User: My target is the Escherichia coli ribosome rescue factor SmrB: MKKKTTLSEEDQALFRQLMAGTRKIKQDTIVHRPQRKKISEVPVKRLIQEQADASHYFSDEFQPLLNTEGPVKYVRPDVSHFEAKKLRRGDYSPELFLDLHGLTQLQAKQELGALIAACRREHVFCACVMHGHGKHILKQQTPLWLAQHPHVMAFHQAPKEYGGDAALLVLIEVEEWLPPELP

My starting design is a 94-residue minibinder: SLEELYERYREMQREAKEKVKELVENGELTFDNLRKVFKELLKKYGFSIEIDEENLKMLYILVKEADDMEEVLEDVEDFVDYLYYREYYERLAQ

Predicted complex (target, then binder):
Amino acid sequence: MKKKTTLSEEDQALFRQLMAGTRKIKQDTIVHRPQRKKISEVPVKRLIQEQADASHYFSDEFQPLLNTEGPVKYVRPDVSHFEAKKLRRGDYSPELFLDLHGLTQLQAKQELGALIAACRREHVFCACVMHGHGKHILKQQTPLWLAQHPHVMAFHQAPKEYGGDAALLVLIEVEEWLPPELP
Amino acid sequence: SLEELYERYREMQREAKEKVKELVENGELTFDNLRKVFKELLKKYGFSIEIDEENLKMLYILVKEADDMEEVLEDVEDFVDYLYYREYYERLAQ
């Protein structure tokens, strides 16, 4: 029997807050920050340069080892681990779509960088990246590249309606960063 | 090495699933027991990070309110993923 009321009043309030958030998928202002924790601040000038060189983050030399037993997934450490569950349940609907079929790895990196920049410019919190099935190199590489981007908060294998194991839903950090005007 | 960290993370994840499953099945799931399990696992597998009590409380609530064991194990898996990425980025910052 799983349904119990043994949680403290504070814990019950937290649970209700977590569950209430799942009903607000279409309200862009809700996605942003309840679970974000401070890790370290990167200097503003460095962040501006990194945004301008969007594909620069996608190195083949610095890749975390991701678990390949089951659906691919990732959550940035300052993001609540509950976001993986929200992505898995389909609580986020993607608003931008990128199809990587037929692209070289260099082209795919460029398009991924552009997608993330477009999401940030348009305040799109969730995008869908279609990389293909089977042992396609872009299926293997896309998660490893995305995990390196500072503005990728999380991703998960897409639900079947968005491509399943051929695609990823990607949660993008869209607040607070505009490039300064350049000379 | 990062390969050694990955192997320890995978072993820790398997053990975490087993230990939390045991707590749930035996009716011994409490926040204190959950904390004890993960403190021992971090020490056993050589992780240098300390548990964030808020994230551990979140795991406890999710496991307590889960509909079935499959959901419990998924929640534990996600929490261990979180621990792994915290340790990974802590080592990169050194």

How does it sit?

Model: Binder helix 3 lies against target L7, D11, F15, H81 and F82. Helix 4 pairs acidic side chains with target K73, K85 and R88, and sets tyrosines against P64, L66, Y74 and P77. Helix 1 reaches the target loop around N67. These structures and all effects on binding are computed, with nothing measured.

User: Binder Y88 rests on target P64, while Y89 touches target P77 and hydrogen-bonds to Y74 and the A147 backbone. With Y88->W and Y89->I, does the binder hold on any differently?

Model: Yes, its predicted hold weakens, and no reliable pose emerges. Isoleucine cannot make tyrosine's hydrogen bonds, which may matter, but either substitution could be responsible.

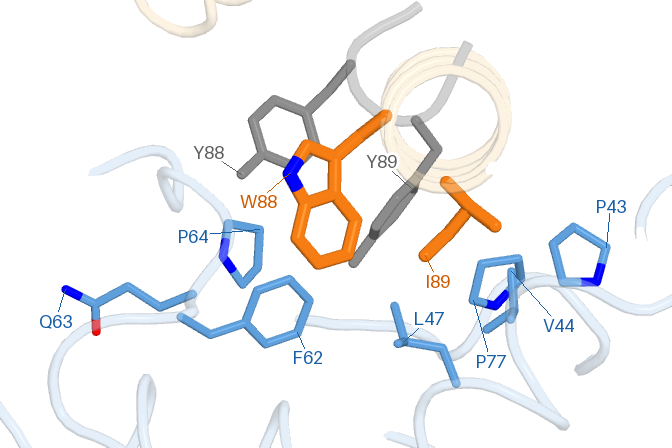
Y88->W and Y89->I near target P64 and P77, with old side chains gray, new ones orange and target residues blue. Each close-up shows one of several predicted models, with close polar atoms joined by dashes; only those that persist from model to model count as bonds in the text.

User: Binder Y85 lies against target L66 and Y74. How does Y85->V with Y88->Q compare with the start?

Model: It falls far short in predicted affinity. Its placement is uncertain, but removing both rings plausibly costs nonpolar packing.

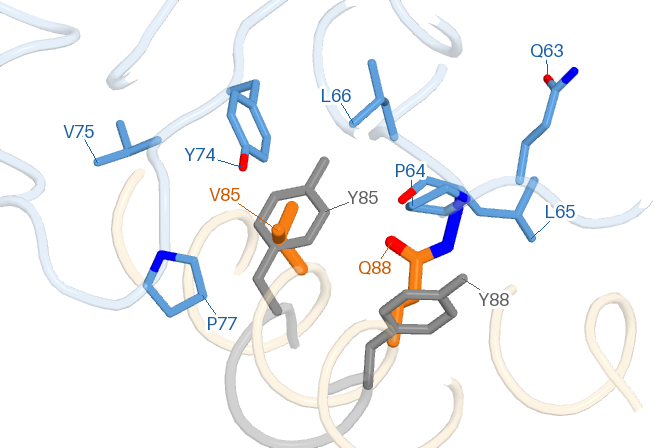
Y85->V and Y88->Q near target P64, L66 and Y74.

User: Binder Y6 touches target L65 and N67. Is binding preserved with Y6->L and Y88->F?

Model: No, predicted binding is reduced, with no dependable pose to explain why. The start remains the best design so far.

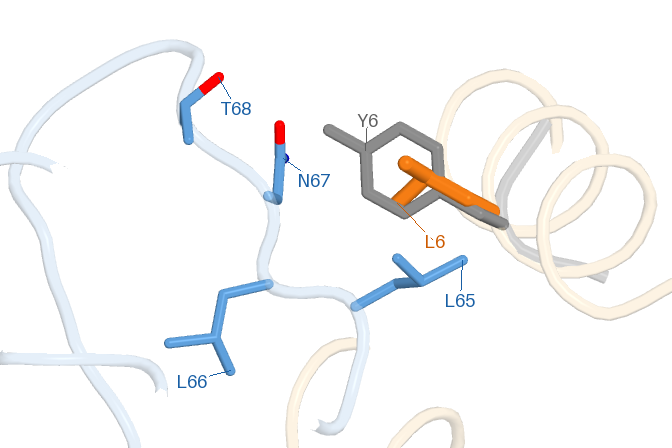
Y6->L near target L65 and N67.

User: Binder I61 touches target D11, L14 and F15, E77 pairs with target K73, and Y82 grazes target K37, P77 and H81. Would I61->F, E77->D and Y82->N outcompete the start?

Model: Plausibly yes, by prediction, and all three carry forward. The pose shifts: F61 meets target L7, D11, Q12 and F15, N82 hydrogen-bonds to the target P77 backbone, and D77 hardly reaches K73. Binder F31, K57 and Y60 also gather on target L7. Covering that leucine may help, though no substitution is isolated.

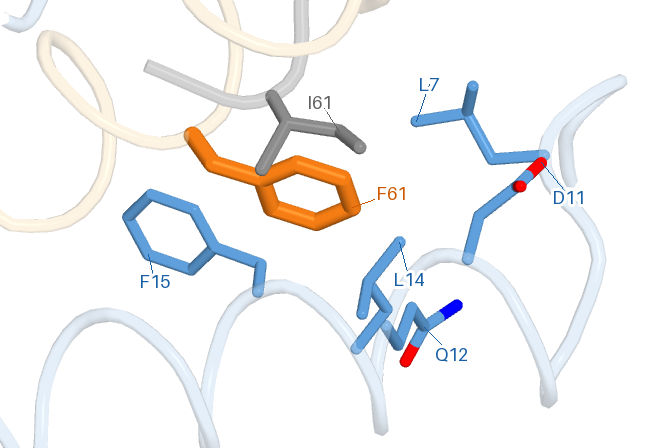
I61->F near target L7, D11, Q12 and F15.

User: Binder Y6 now touches target L65, and L62 meets target F15, M19, F82 and K85. Tell me whether Y6->F with L62->V affects binding.

Model: It seems to: predicted binding improves, making this the best design so far. F6 spreads across target L65, L66 and N67, while V62 keeps only target F82. Better loop packing or less crowding could be the reason.

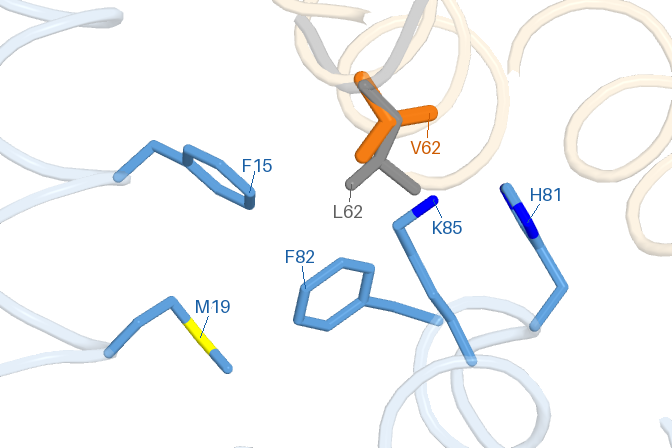
L62->V near target F15, M19, F82 and K85.

User: Binder D81 forms a salt bridge with target K73, and R86 rests on target P77. Do D81->N and R86->K make it stick better?

Model: No, modelled binding worsens, so both are dropped. K86 still meets target P77, but neutral N81 loses the salt bridge, a likely cost. Binder N82 also loses its hydrogen bond.

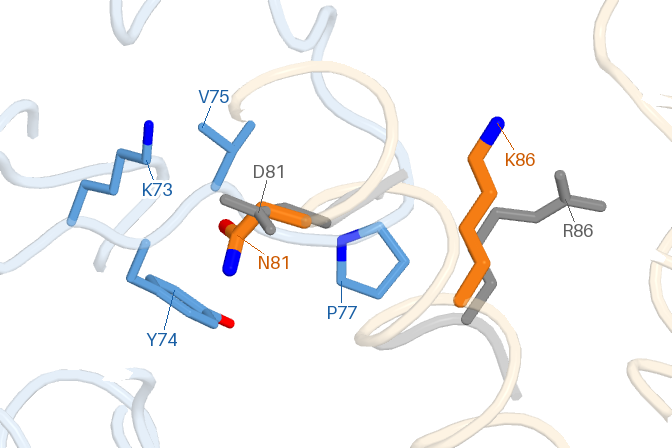
D81->N and R86->K near target K73 and P77.

User: Binder Y60 leans on target L7. If we swap in Y60->L, does the hold change?

Model: Not really; the prediction is about the same, so Y60 stays. Leucine also reaches target L7, suggesting this contact needs no ring.

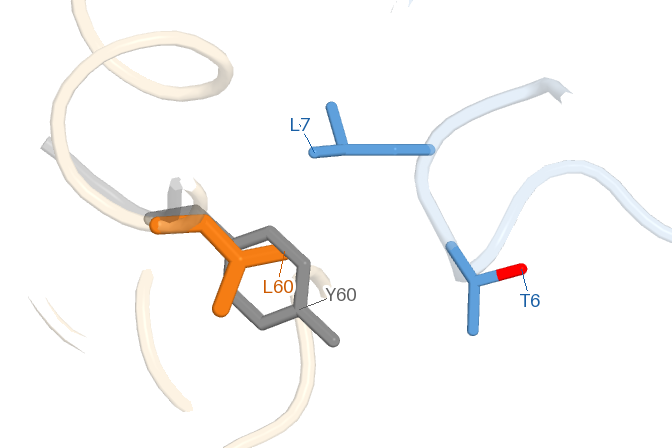
Y60->L near target T6 and L7.

User: Binder E3 only brushes target L65. How does E3->L compare with the best design so far?

Model: It outperforms it in predicted affinity and is kept. L3 still only brushes target L65, so the contacts do not explain the gain.

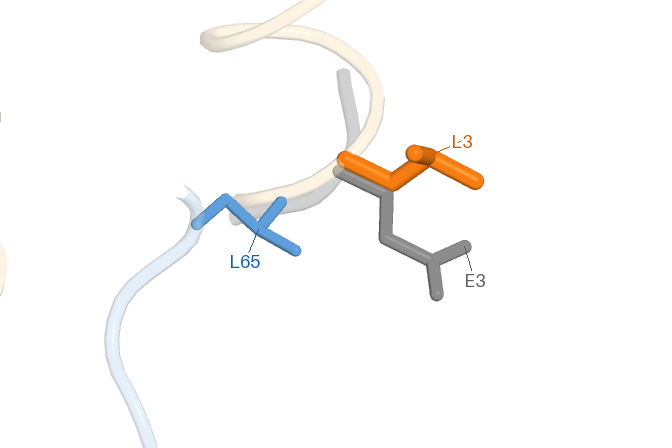
E3->L near target L65.

User: Binder D32 hydrogen-bonds to the target T5 backbone, E54 sits near like-charged target D11, and L59 grazes target H81. Is binding preserved with D32->H, E54->K and L59->H?

Model: No, predicted binding drops sharply, and none is kept. With no trustworthy pose, the cause is unclear. Losing the hydrogen bond or disturbing the binder's own packing might outweigh any relief of charge repulsion.

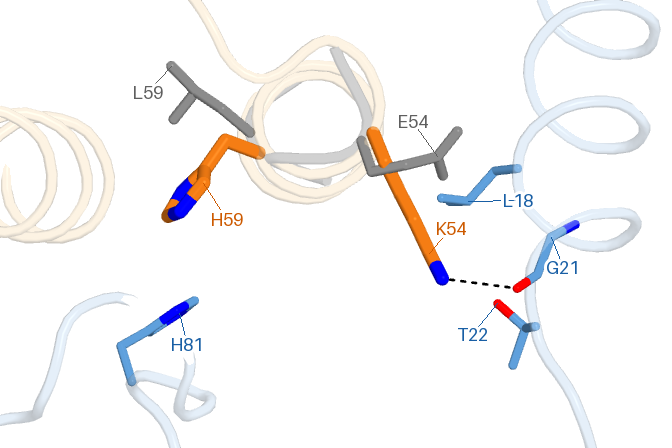
E54->K and L59->H near target L18 and H81, with the old binder laid onto the new pose.

User: Binder N55 contacts target H81, partly through a backbone hydrogen bond. Would N55->D, with L3->E beside target L65 and D81->N at the target K73 bridge, outcompete the best design so far?

Model: No, it is predicted to lose by a wide margin. D55 hydrogen-bonds to target S80 and H81, but N81 again gives up the bridge. That loss and undoing the gain at position 3 probably both contribute.

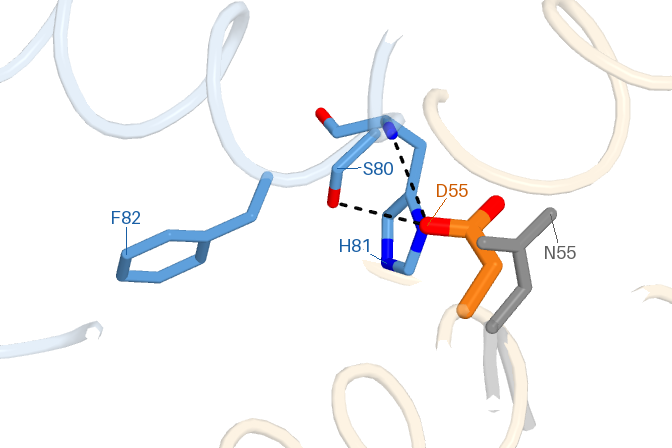
N55->D near target S80 and H81.

User: Binder E74 pairs with target R88, D78 with target K73 and R88, and L59 skims target H81. Tell me whether L59->S, E74->Y and D78->Y affect binding.

Model: They seem to: computed binding weakens greatly. The pose shifts, with Y74 on target P71 and R88, and Y78 on target K73, H81, A84 and K85. Rings may be poor replacements for both acids on this basic patch, though S59 could also unsettle the binder.

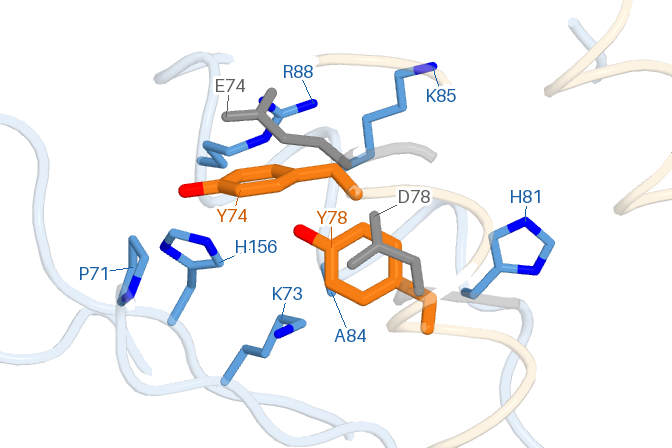
E74->Y and D78->Y near target K73, K85 and R88.

User: Binder R10 touches target N67 and pairs with E69, D32 bonds to target T5, and D67 has no steady partner. Do R10->N, D32->Q and D67->L make it stick better?

Model: No, predicted binding is worse. N10 scarcely reaches target N67, Q32 has no lasting contact, and L67 finds target Q17. In the shifted pose, binder F31, Y60 and F61 leave target L7, which may add to the cost of the lost polar links.

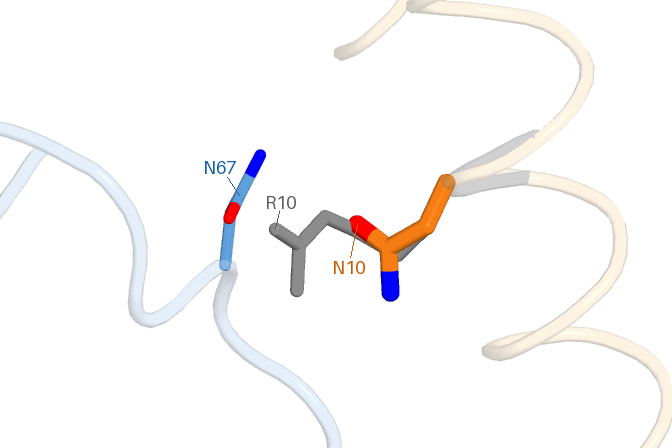
R10->N near target N67, with the old binder laid onto the new pose.

User: Binder R10 pairs with target E69, F61 covers the target L7 and F15 patch, and Y89 bonds to target Y74. Do R10->H, F61->M and Y89->F change the hold?

Model: Yes, the modelled hold is far weaker. H10 hydrogen-bonds to target N67 but loses the salt bridge, M61 keeps only target D11, and F89 touches target P77 without the hydroxyl that bonded Y74. Any of these losses could matter.

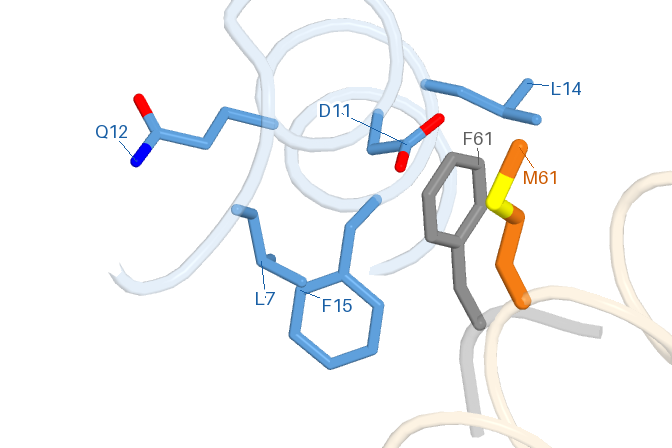
F61->M near target L7, D11 and F15.

User: How does R86->K alone, at the contact with target P77, compare with the best design so far?

Model: It falls slightly short in the prediction. K86 keeps that contact, while binder E71 loses its bridge to target K85. The earlier step pairing it with D81->N fares worse, hinting that D81->N has its own cost.

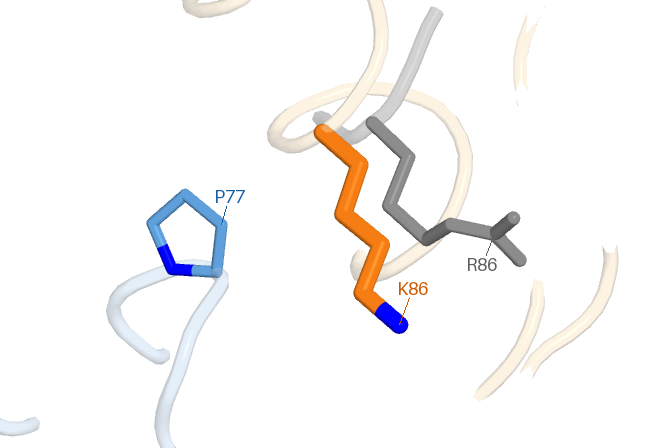
R86->K near target P77.

User: Binder K57 touches target L7 and pairs with D11, while M58 meets target F15, H81 and F82. Is binding preserved with K57->L and M58->I?

Model: Yes, predicted binding is essentially preserved, though neither is adopted. L57 meets target L14, Q17 and L18, and I58 meets target L18 and H81. New nonpolar contact may offset the lost bridge and reduced cover of target L7.

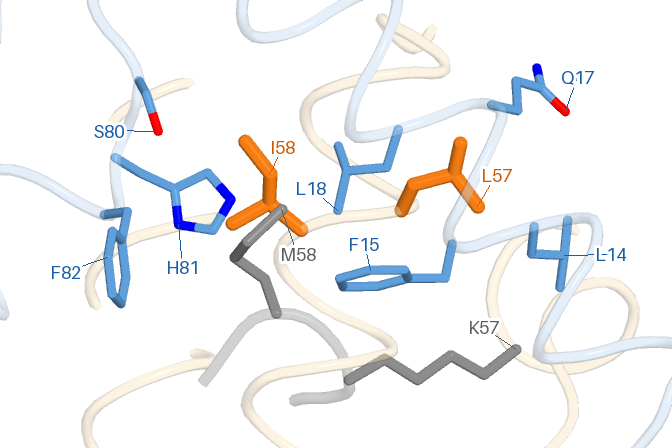
K57->L and M58->I near target L14, L18 and H81.

User: Binder K57 and E74 pair with target D11 and R88 respectively, and Y60 touches target L7. Would K57->L, Y60->L and E74->L outcompete the best design so far?

Model: Plausibly not; they look evenly matched in the prediction, so nothing changes. L57 lies on target D11 and L14, L60 grazes target D11, and L74 stays against target R88. Packing can apparently stand in for these two salt bridges.

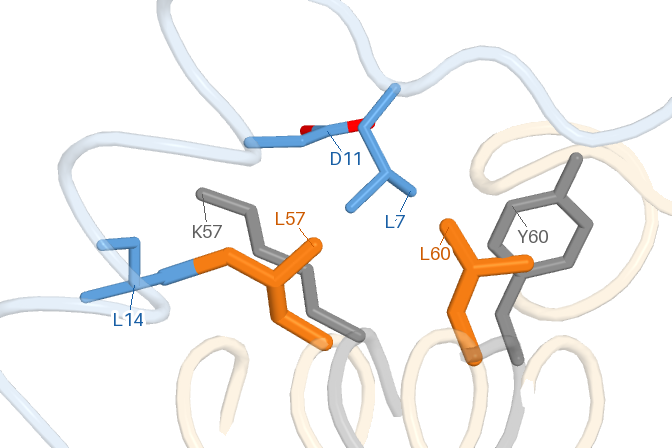
K57->L and Y60->L near target L7, D11 and L14.

User: Binder V62 touches target F82, E74 pairs with target R88, and D77 skims target K73. Tell me whether V62->Y, E74->V and D77->E affect binding.

Model: They seem to: predicted binding weakens. Y62 meets target F82 and K85, and E77 bridges to target K73, but V74 hardly reaches target R88. Binder N55 and M58 lose contacts with target H81, perhaps because tyrosine's bulk displaces helix 3.

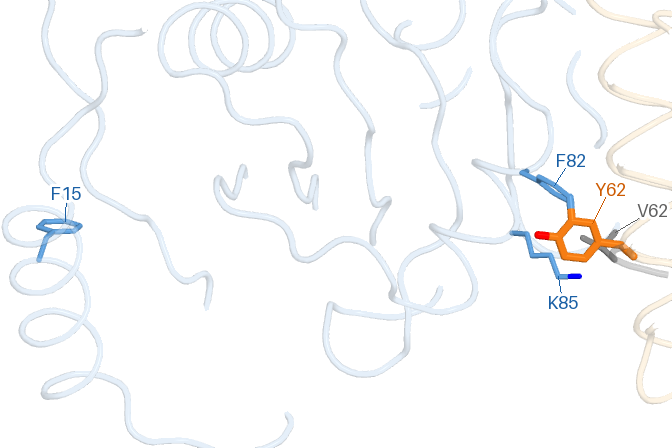
V62->Y near target F15, F82 and K85.

User: Which design comes out best overall?

Model: The one carrying E3->L, Y6->F, I61->F, L62->V, E77->D and Y82->N: SLLELFERYREMQREAKEKVKELVENGELTFDNLRKVFKELLKKYGFSIEIDEENLKMLYFVVKEADDMEEVLEDVDDFVDNLYYREYYERLAQ

It is predicted to bind far better than the start, with moderate confidence in its interface.

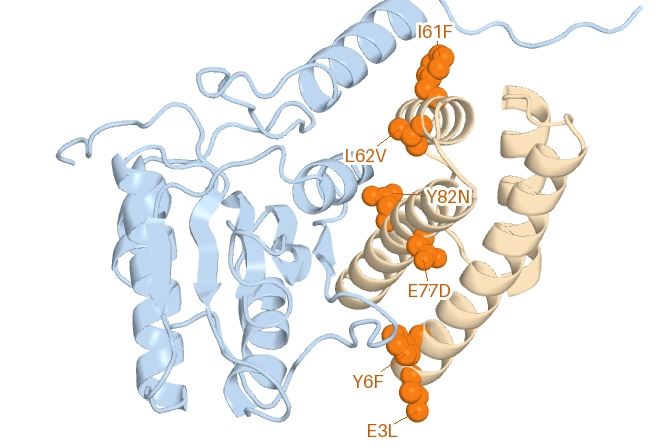
The final complex, with the target pale blue, the binder pale orange and side chains that differ from the start as orange spheres.

User: What does this target want from a binder?

Model: The predictions favor nonpolar cover for target L7, F15 and F82, with phenylalanine at binder position 61 and a compact valine at 62. They favor acids facing target K73, K85 and R88, notably binder D78 and D81, and binder N82 reaching the target P77 backbone. Along the target's P64 to P77 stretch, they favor binder rings F6, Y85, Y88 and Y89, with R10 pairing with target E69. Leucine beats glutamate at binder position 3, for no evident reason.

Binder positions 57, 60 and 74 tolerate leucine. Most other lessons rest on grouped substitutions, but the predictions favor avoiding changes that strip the helix 4 tyrosines, neutralize binder D78 or D81, or trade away binder F61 and R10.